The target is an acyl carrier protein from Lachnospiraceae. Its site is a mostly helical surface with adjoining loops, mixing acidic and hydrophobic side chains. The binder is an antibody Fv, numbered sequentially along each chain.

Target sequence: MERNEVFEKMMEICKDVFDDDKLVVTEATTAADVEGWDSLTHLSLVNELEETFEVAFTLDEVTGSKNLGELLNALMKHIAEK

Starting design: VH: QVQLQESGPGLVKPSETLSLTCTVSGGSIHMQLFSSGWIRQPPGKGLEWIGSIDYNGITNYNPSLKSRVTISVDTSKNQFSLKMNSMTAADTAVYYCARLPPLIPFLPNPYSYIFVDYWGQGTLVTVSS VL: QSALTQPPSVSGAPGQRVAISCTGSSANIGADNRVHWYQQLPRTAPKLLIYGNNRRLSGVPDRFSGSQSGTSASLVITGLQPEDEADYFCQSYDNSLKALVFGTGTKVTVL

Co-folded model of the target and the binder:
Amino acid sequence: MERNEVFEKMMEICKDVFDDDKLVVTEATTAADVEGWDSLTHLSLVNELEETFEVAFTLDEVTGSKNLGELLNALMKHIAEK
Amino acid sequence: QVQLQESGPGLVKPSETLSLTCTVSGGSIHMQLFSSGWIRQPPGKGLEWIGSIDYNGITNYNPSLKSRVTISVDTSKNQFSLKMNSMTAADTAVYYCARLPPLIPFLPNPYSYIFVDYWGQGTLVTVSS
Amino acid sequence: QSALTQPPSVSGAPGQRVAISCTGSSANIGADNRVHWYQQLPRTAPKLLIYGNNRRLSGVPDRFSGSQSGTSASLVITGLQPEDEADYFCQSYDNSLKALVFGTGTKVTVL
């Protein structure tokens, strides 16, 4: 899958997890930019990405991916390793 | 779904050490990121935070209890424990084990989201001679 | 003195609105530390009802709502039901104590 295609799916997951169907995000988006992004919804986002793309993030990736671009980098790495 | 279950003695003699274990079952593949904690409630009274331990082993104890409390984790058994020294009648309470969300450093104001998302059933500990 | 103070009791008839205050300080709620609410039914463990001031857990009826202003927070129950009779506790983090702090608790009675 291409990076842009994966990010489009990630954006749709964000709308669902953060309960905002009008949410607009970029790779630079952080938790400070999104109302409703907290520790529980962060874990929900991670779980939904893992389920959708059939991958497993490491603990360091979950706690250290401080914007969507970094989370996407980790996701693309795991997709490529399949 | 996550379930927490306390185990240990219901009766402790004054001056002795309380030892409780919490067994965690169910949950997501990221269950190890959650913090493990203990809270107590004297009969008919309010809730008192005892302390917690995070996934890095960093402890955070209620300062009023800190000198008597040790919380530890046994990841091989999906268990965490409470030891409390020098028990007195004032320590008679229902003891709850607790799961708390992970402290994620990049979230804005991460300490503002420290709360208990799952509680054990509670176990009554009576301190009596 | 508790770091978070709640009224000892509030009451209402079925269908009415009740509000539970949680009064803190600049060291906790006033330091932008969020408020969480627990329901404790008789002879049971507490359970999380609302976190992050106003975010309901899945399965919590929308008649429960939370808010925060200044150094205080409030839990409101509209359309009060008999099953809402319980003890309710607020909770936050206190920067001075470096500890989780629980409110004194409020018993809701349905008349």
């Amino acid at each position: 899958m291409e990076r842009n295609e994966v990010f489009e799916k990630m954006m749709e997951i964000c709308k669902d997890v953060f309960d905002d169907d009008k949410l607009v995000v970029t790779e630079a988006t952080t938790a400070a930019d999104v109302e409703g992004w907290d520790s529980l919804t962060h874990l929900s986002l991670v779980n939904e990405l893992e389920e959708t793309f059939e991958v497993a993030f490491t603990l360091d990736e979950v706690t250290g991916s401080k914007n969507l671009g970094e989370l996407l980098n980790a996701l693309m790495k795991h997709i490529a390793e399949k | 779904q996550v379930q927490l279950q306390e185990s240990g003695p219901g009766l402790v003699k004054p001056s002795e050490t309380l030892s409780l274990t919490c067994t965690v079952s169910g949950g997501s593949i990221h269950m190890q990121l959650f913090s493990s904690g203990w809270i107590r409630q004297p009969p008919g009274k309010g809730l008192e935070w005892i302390g917690s331990i995070d996934y890095n082993g960093i402890t955070n104890y209620n300062p009023s209890l800190k000198s008597r409390v040790t919380i530890s984790v046994d990841t091989s058994k999906n268990q965490f424990s409470l030891k409390m020294n020098s028990m007195t009648a004032a320590d008679t309470a229902v003891y709850y084990c607790a799961r708390l969300p992970p402290l994620i450093p990049f979230l804005p104001n991460p300490y503002s989201y420290i709360f208990v998302d799952y509680w054990g059933q509670g176990t009554l500990v009576t301190v009596s001679s | 003195q508790s770091a978070l103070t709640q009224p000892p009791s509030v009451s209402g008839a079925p269908g009415q609105r009740v509000a539970i205050s949680c009064t803190g300080s600049s060291a906790n709620i006033g330091a932008d530390n969020r408020v969480h609410w627990y329901q404790q039914l008789p002879r049971t463990a507490p359970k999380l009802l609302i976190y992050g001031n106003n975010r309901r857990l899945s399965g919590v009826p929308d008649r429960f709502s939370g808010s925060q202003s200044g150094t205080s927070a409030s839990l409101v129950i509209t359309g009060l039901q008999p099953e809402d009779e319980a003890d309710y506790f607020c909770q936050s983090y206190d920067n001075s104590l470096k500890a989780l702090v629980f409110g004194t608790g409020t018993k809701v009675t349905v008349l």

Heavy CDR3 covers target A31, A32, D38 to L43 and T63 to K66. Heavy CDR1 lies by target V46, E50 and L59, and the light chain meets target D38. All structures and binding effects here are computed, and none has been tested experimentally. Each variant is compared with the reference, the best design up to that point.

The first variant changes heavy I to R at position 29, where the CDR1 isoleucine only grazes target E50. This is expected to help. Arginine forms a salt bridge with E50, probably a better use of an acidic neighbor, although heavy Q32 loses target L59. This becomes the reference.

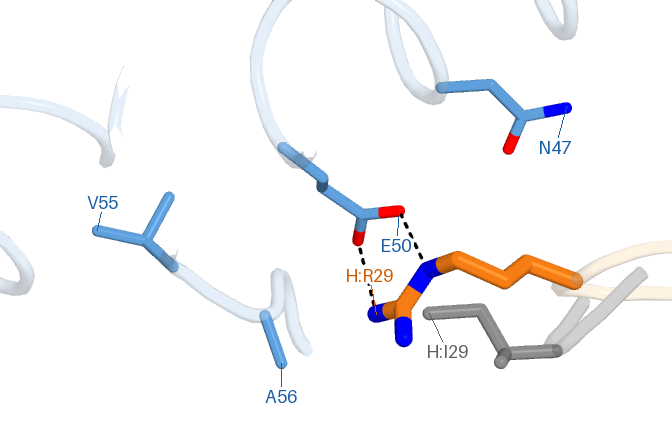
Heavy I to R at position 29 near target E50, with the old side chain gray, the new one orange and target residues blue. Only one of the repeated predictions is pictured each time, with dashes for its possible hydrogen bonds; the text goes by what most predictions agree on, which may be fewer bonds.

Light L to I at position 57 alters a CDR2 residue with no lasting target contact. Predicted binding stays about level. Isoleucine makes no steady contact either, so the change is dropped.

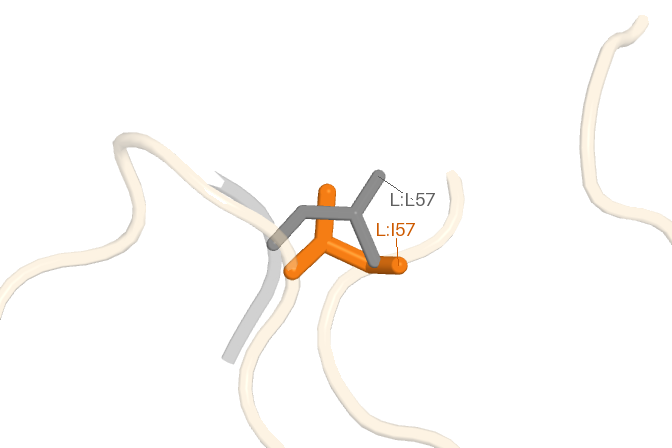
Light L to I at position 57, with no target residue close enough to draw.

Heavy L to V at position 107 shortens a CDR3 side chain resting against target D38 and S39. The modelled interaction gets weaker. Valine keeps D38 but loses S39, suggesting that leucine's reach matters, even though heavy P102 gains a backbone hydrogen bond to S39.

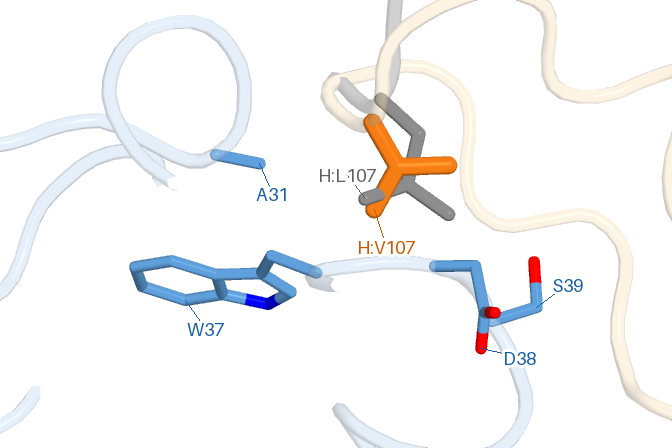
Heavy L to V at position 107, beside target D38 and S39.

Light Y to F at position 51 removes the hydroxyl from a framework tyrosine that hydrogen-bonds to target D38 and lies against D38 and L40. The variant is a poorer predicted binder. Phenylalanine only brushes D38, and the lost hydrogen bond likely outweighs new heavy-chain contacts with target L40, L59 and T63.

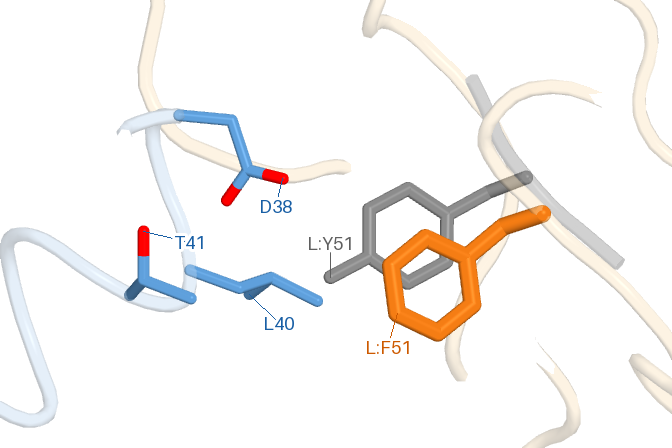
Light Y to F at position 51, near target D38 and L40.

Light N to S at position 95 affects a CDR3 residue that has no steady contact with the target. No real effect on affinity is expected. Serine likewise stays clear, and the reference stands.

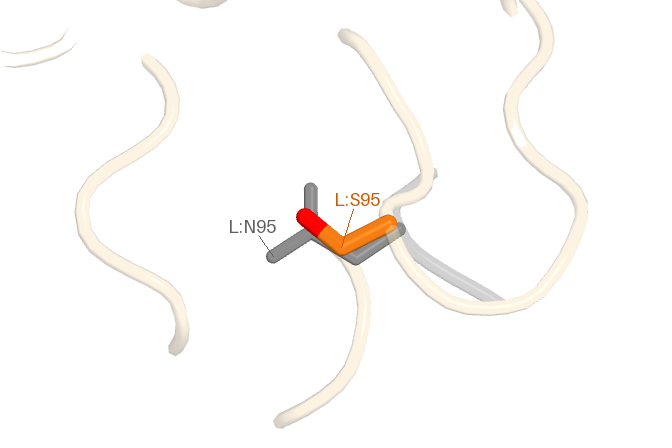
Light N to S at position 95, with no target residue in drawing range.

Heavy Y to L at position 113 replaces a CDR3 ring touching target D38 and S39. The modelled interaction is about as strong as before. Leucine retains only D38, perhaps offset by heavy CDR1 gaining contacts with target L59, V62 and T63. Tyrosine stays.

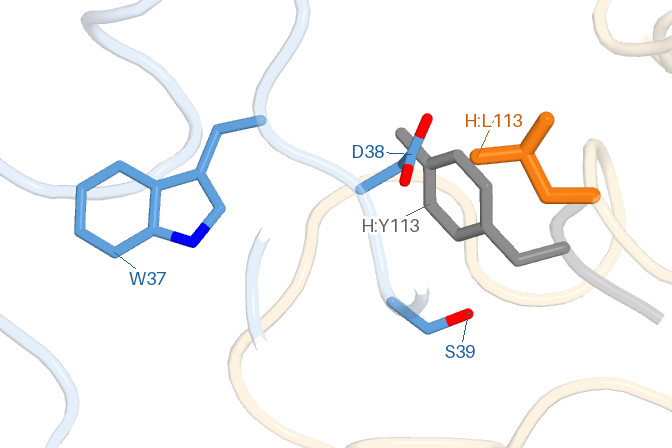
Heavy Y to L at position 113, beside target W37, D38 and S39.

Heavy F to W at position 106 enlarges a CDR3 ring lying against target H42 and T63 through K66. Predicted affinity hardly moves. Tryptophan keeps H42, S65 and K66 and hydrogen-bonds to the T63 backbone, but loses G64. The patch seems to accept either ring, and phenylalanine is retained.

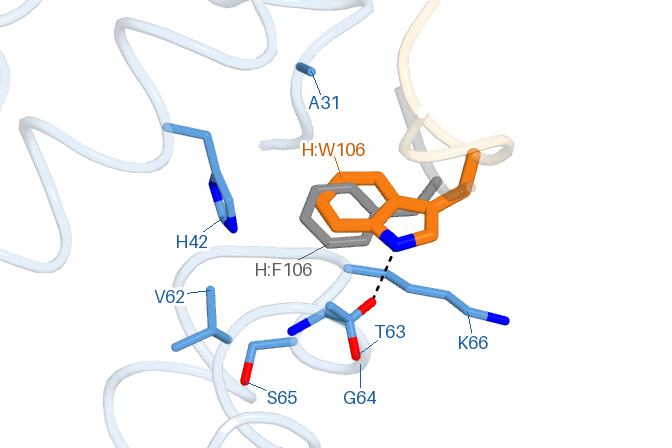
Heavy F to W at position 106, among target H42 and T63 through K66.

Heavy P to W at position 108 replaces a CDR3 proline touching target A31 and A32. This is expected neither to help nor to hurt. Tryptophan finds no stable contact, suggesting that this edge contributes little. The change is not kept.

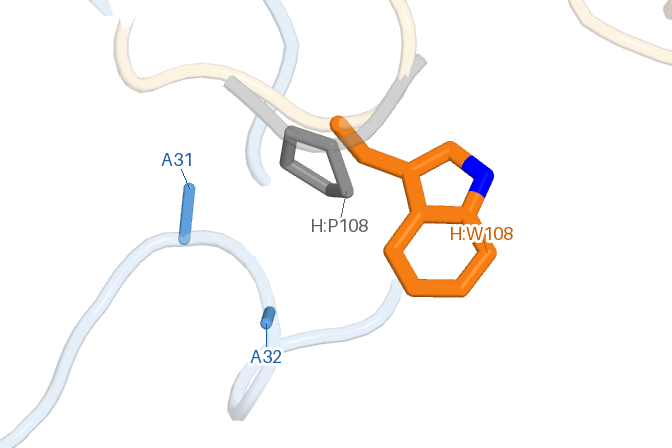
Heavy P to W at position 108, near target A31 and A32.

Light R to H at position 55 removes a CDR2 arginine that touches target G36 and forms a salt bridge with D38. The variant is a comparable predicted binder. The shorter, largely neutral histidine only skims both residues, so the salt bridge appears dispensable. The reference keeps arginine.

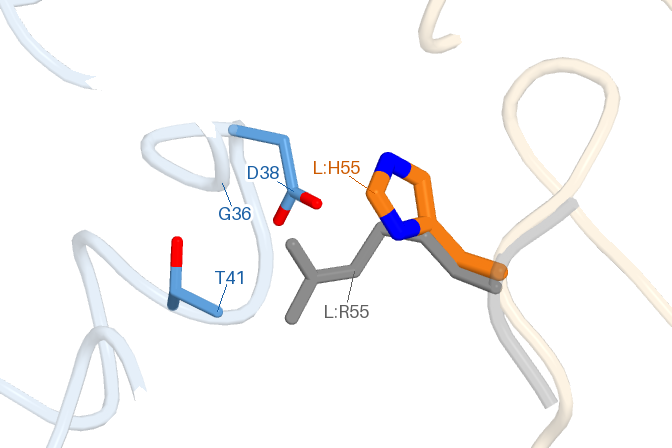
Light R to H at position 55, near target G36 and D38.

Heavy Y to W at position 113 revisits the ring against target D38 and S39. The modelled interaction gets stronger. Tryptophan lies against D38, and heavy Q32 regains target L59, though that also happens in variants that bring no benefit. The broader indole may cover D38 better, but the contacts do not settle the reason. The change is carried forward.

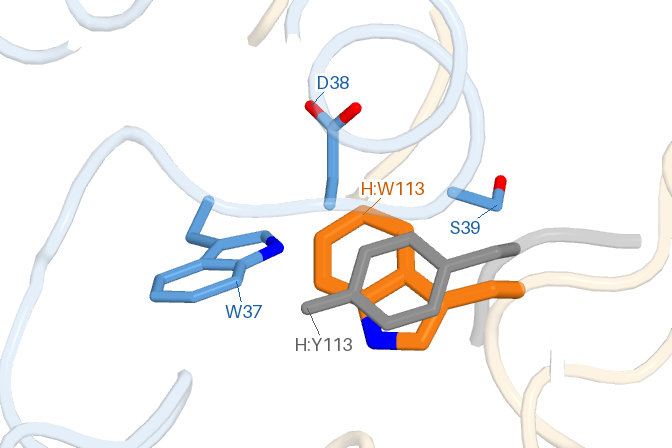
Heavy Y to W at position 113, beside target W37, D38 and S39.

Heavy F to S at position 34 strips away a CDR1 ring that touches target L43. Expected affinity is essentially unchanged. Serine makes no lasting contact, while heavy F106 picks up target A31. The ring seems nonessential, but remains in the reference.

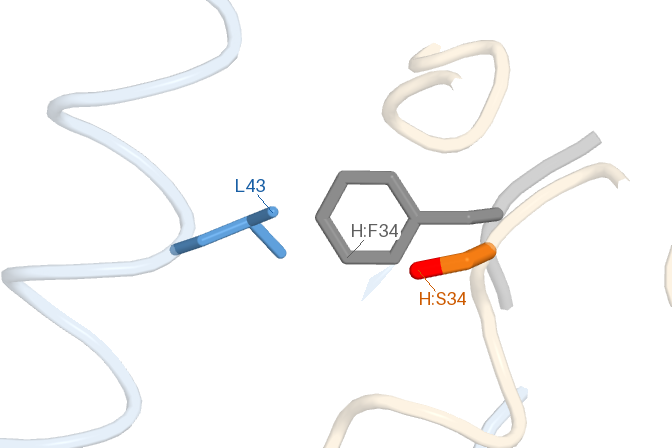
Heavy F to S at position 34, near target L43.

Light Y to F at position 51 returns, now alongside heavy W113, with tyrosine still bonded to target D38 and touching L40. It is expected to hurt. Phenylalanine holds L40 but loses D38, again pointing to the hydroxyl.

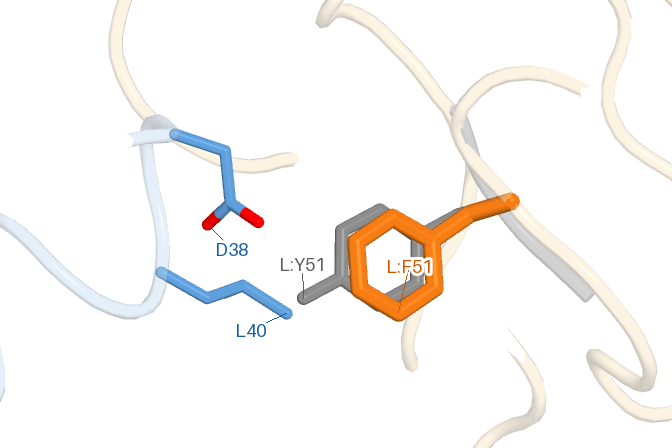
Light Y to F at position 51 in the updated reference, near target D38 and L40.

Heavy Q to R at position 32 puts a positive charge where CDR1 touches target L59. The change is expected to enhance affinity. The arginine forms a salt bridge with target E50 and a hydrogen bond to the F57 backbone. Its neighbors rearrange: heavy R29 adds a salt bridge to target E51, heavy N56 hydrogen-bonds to target D60, and heavy D54 meets target L59, while heavy H30 releases target V46 and E50. Better charge pairing along this acidic stretch probably explains the gain, and the variant becomes the reference.

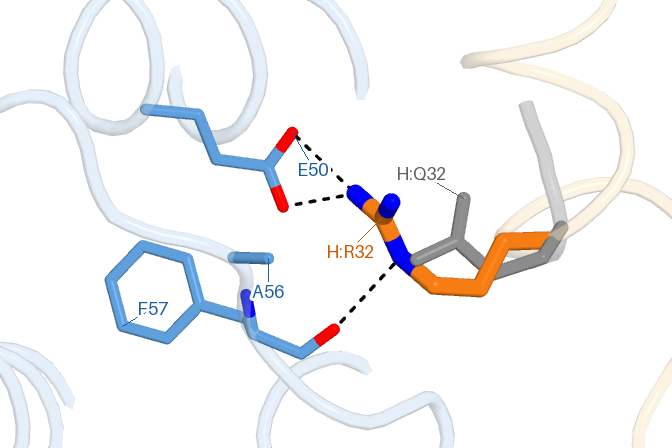
Heavy Q to R at position 32, with the old binder overlaid on the new pose, near target E50, A56 and F57.

Heavy W to F at position 113 shrinks a residue that now lies against target D38 and hydrogen-bonds through its backbone to S39. The modelled interaction gets much weaker. Phenylalanine keeps D38 but loses that bond. Heavy R29 also loses target E51, and heavy R32 loses target E50 and F57. Leucine roughly matches tyrosine in an earlier reference, so size alone is an incomplete explanation; tryptophan may support this particular pose.

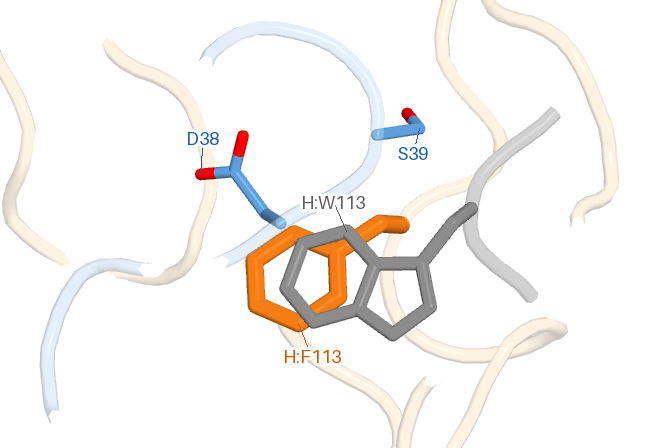
Heavy W to F at position 113, beside target D38 and S39.

Heavy L to S at position 103 alters a CDR3 leucine in only slight contact with target T63. The result is a far poorer predicted binder. Serine has no steady contact, and the same arginine links to target E50, E51 and F57 disappear. Direct contact cannot explain so large a drop, so leucine may help shape the loop.

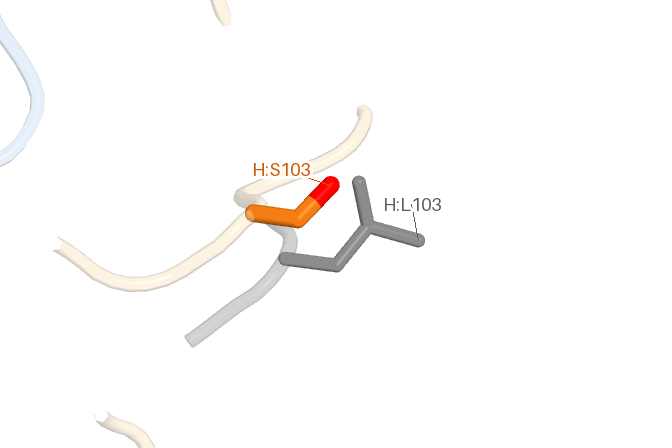
Heavy L to S at position 103, with no target residue near enough to show.

Light Y to N at position 51 puts a small polar residue in place of the tyrosine engaging target D38 and L40. This is expected to reduce affinity sharply. Asparagine scarcely reaches D38 and loses L40, and those heavy-chain arginine links break again. Together with the phenylalanine results, this suggests that the position needs both reach and a hydrogen-bonding tip.

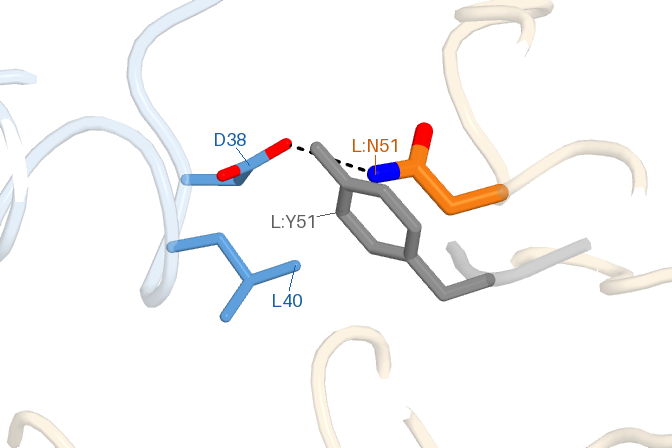
Light Y to N at position 51, near target D38 and L40.

The best design carries three heavy-chain changes: I to R at position 29, Q to R at position 32 and Y to W at position 113. It is a far better predicted binder than the start, with a confidently modelled interface.

Final design: VH: QVQLQESGPGLVKPSETLSLTCTVSGGSRHMRLFSSGWIRQPPGKGLEWIGSIDYNGITNYNPSLKSRVTISVDTSKNQFSLKMNSMTAADTAVYYCARLPPLIPFLPNPYSWIFVDYWGQGTLVTVSS VL: QSALTQPPSVSGAPGQRVAISCTGSSANIGADNRVHWYQQLPRTAPKLLIYGNNRRLSGVPDRFSGSQSGTSASLVITGLQPEDEADYFCQSYDNSLKALVFGTGTKVTVL

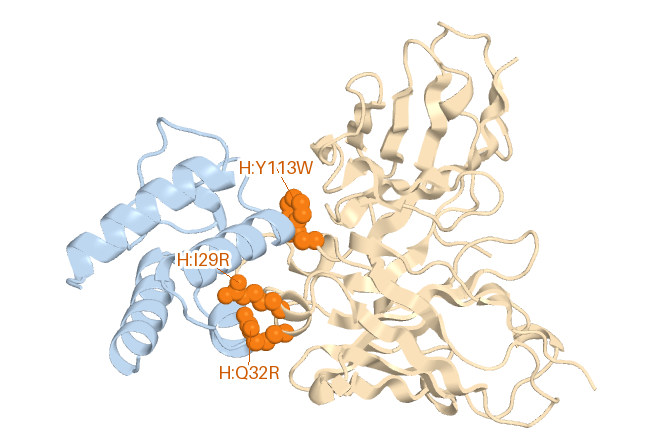
The final complex, with the target pale blue, the binder pale orange and the changed side chains as orange spheres.

The predictions favor long, positive side chains at heavy 29 and 32, facing target E50 and E51. Around target D38, S39 and L40, they favor tyrosine at light 51, tryptophan at heavy 113 and leucine at heavy 107. Heavy 103 does better with leucine than serine despite little direct contact, and either phenylalanine or tryptophan suits heavy 106, by target H42 and T63 to K66. Heavy 34 and 108 and light 55, 57 and 95 tolerate the changes tried, without predicted gain. The changes to avoid are those that remove the light 51 hydroxyl or shrink heavy 103, 107 or W113.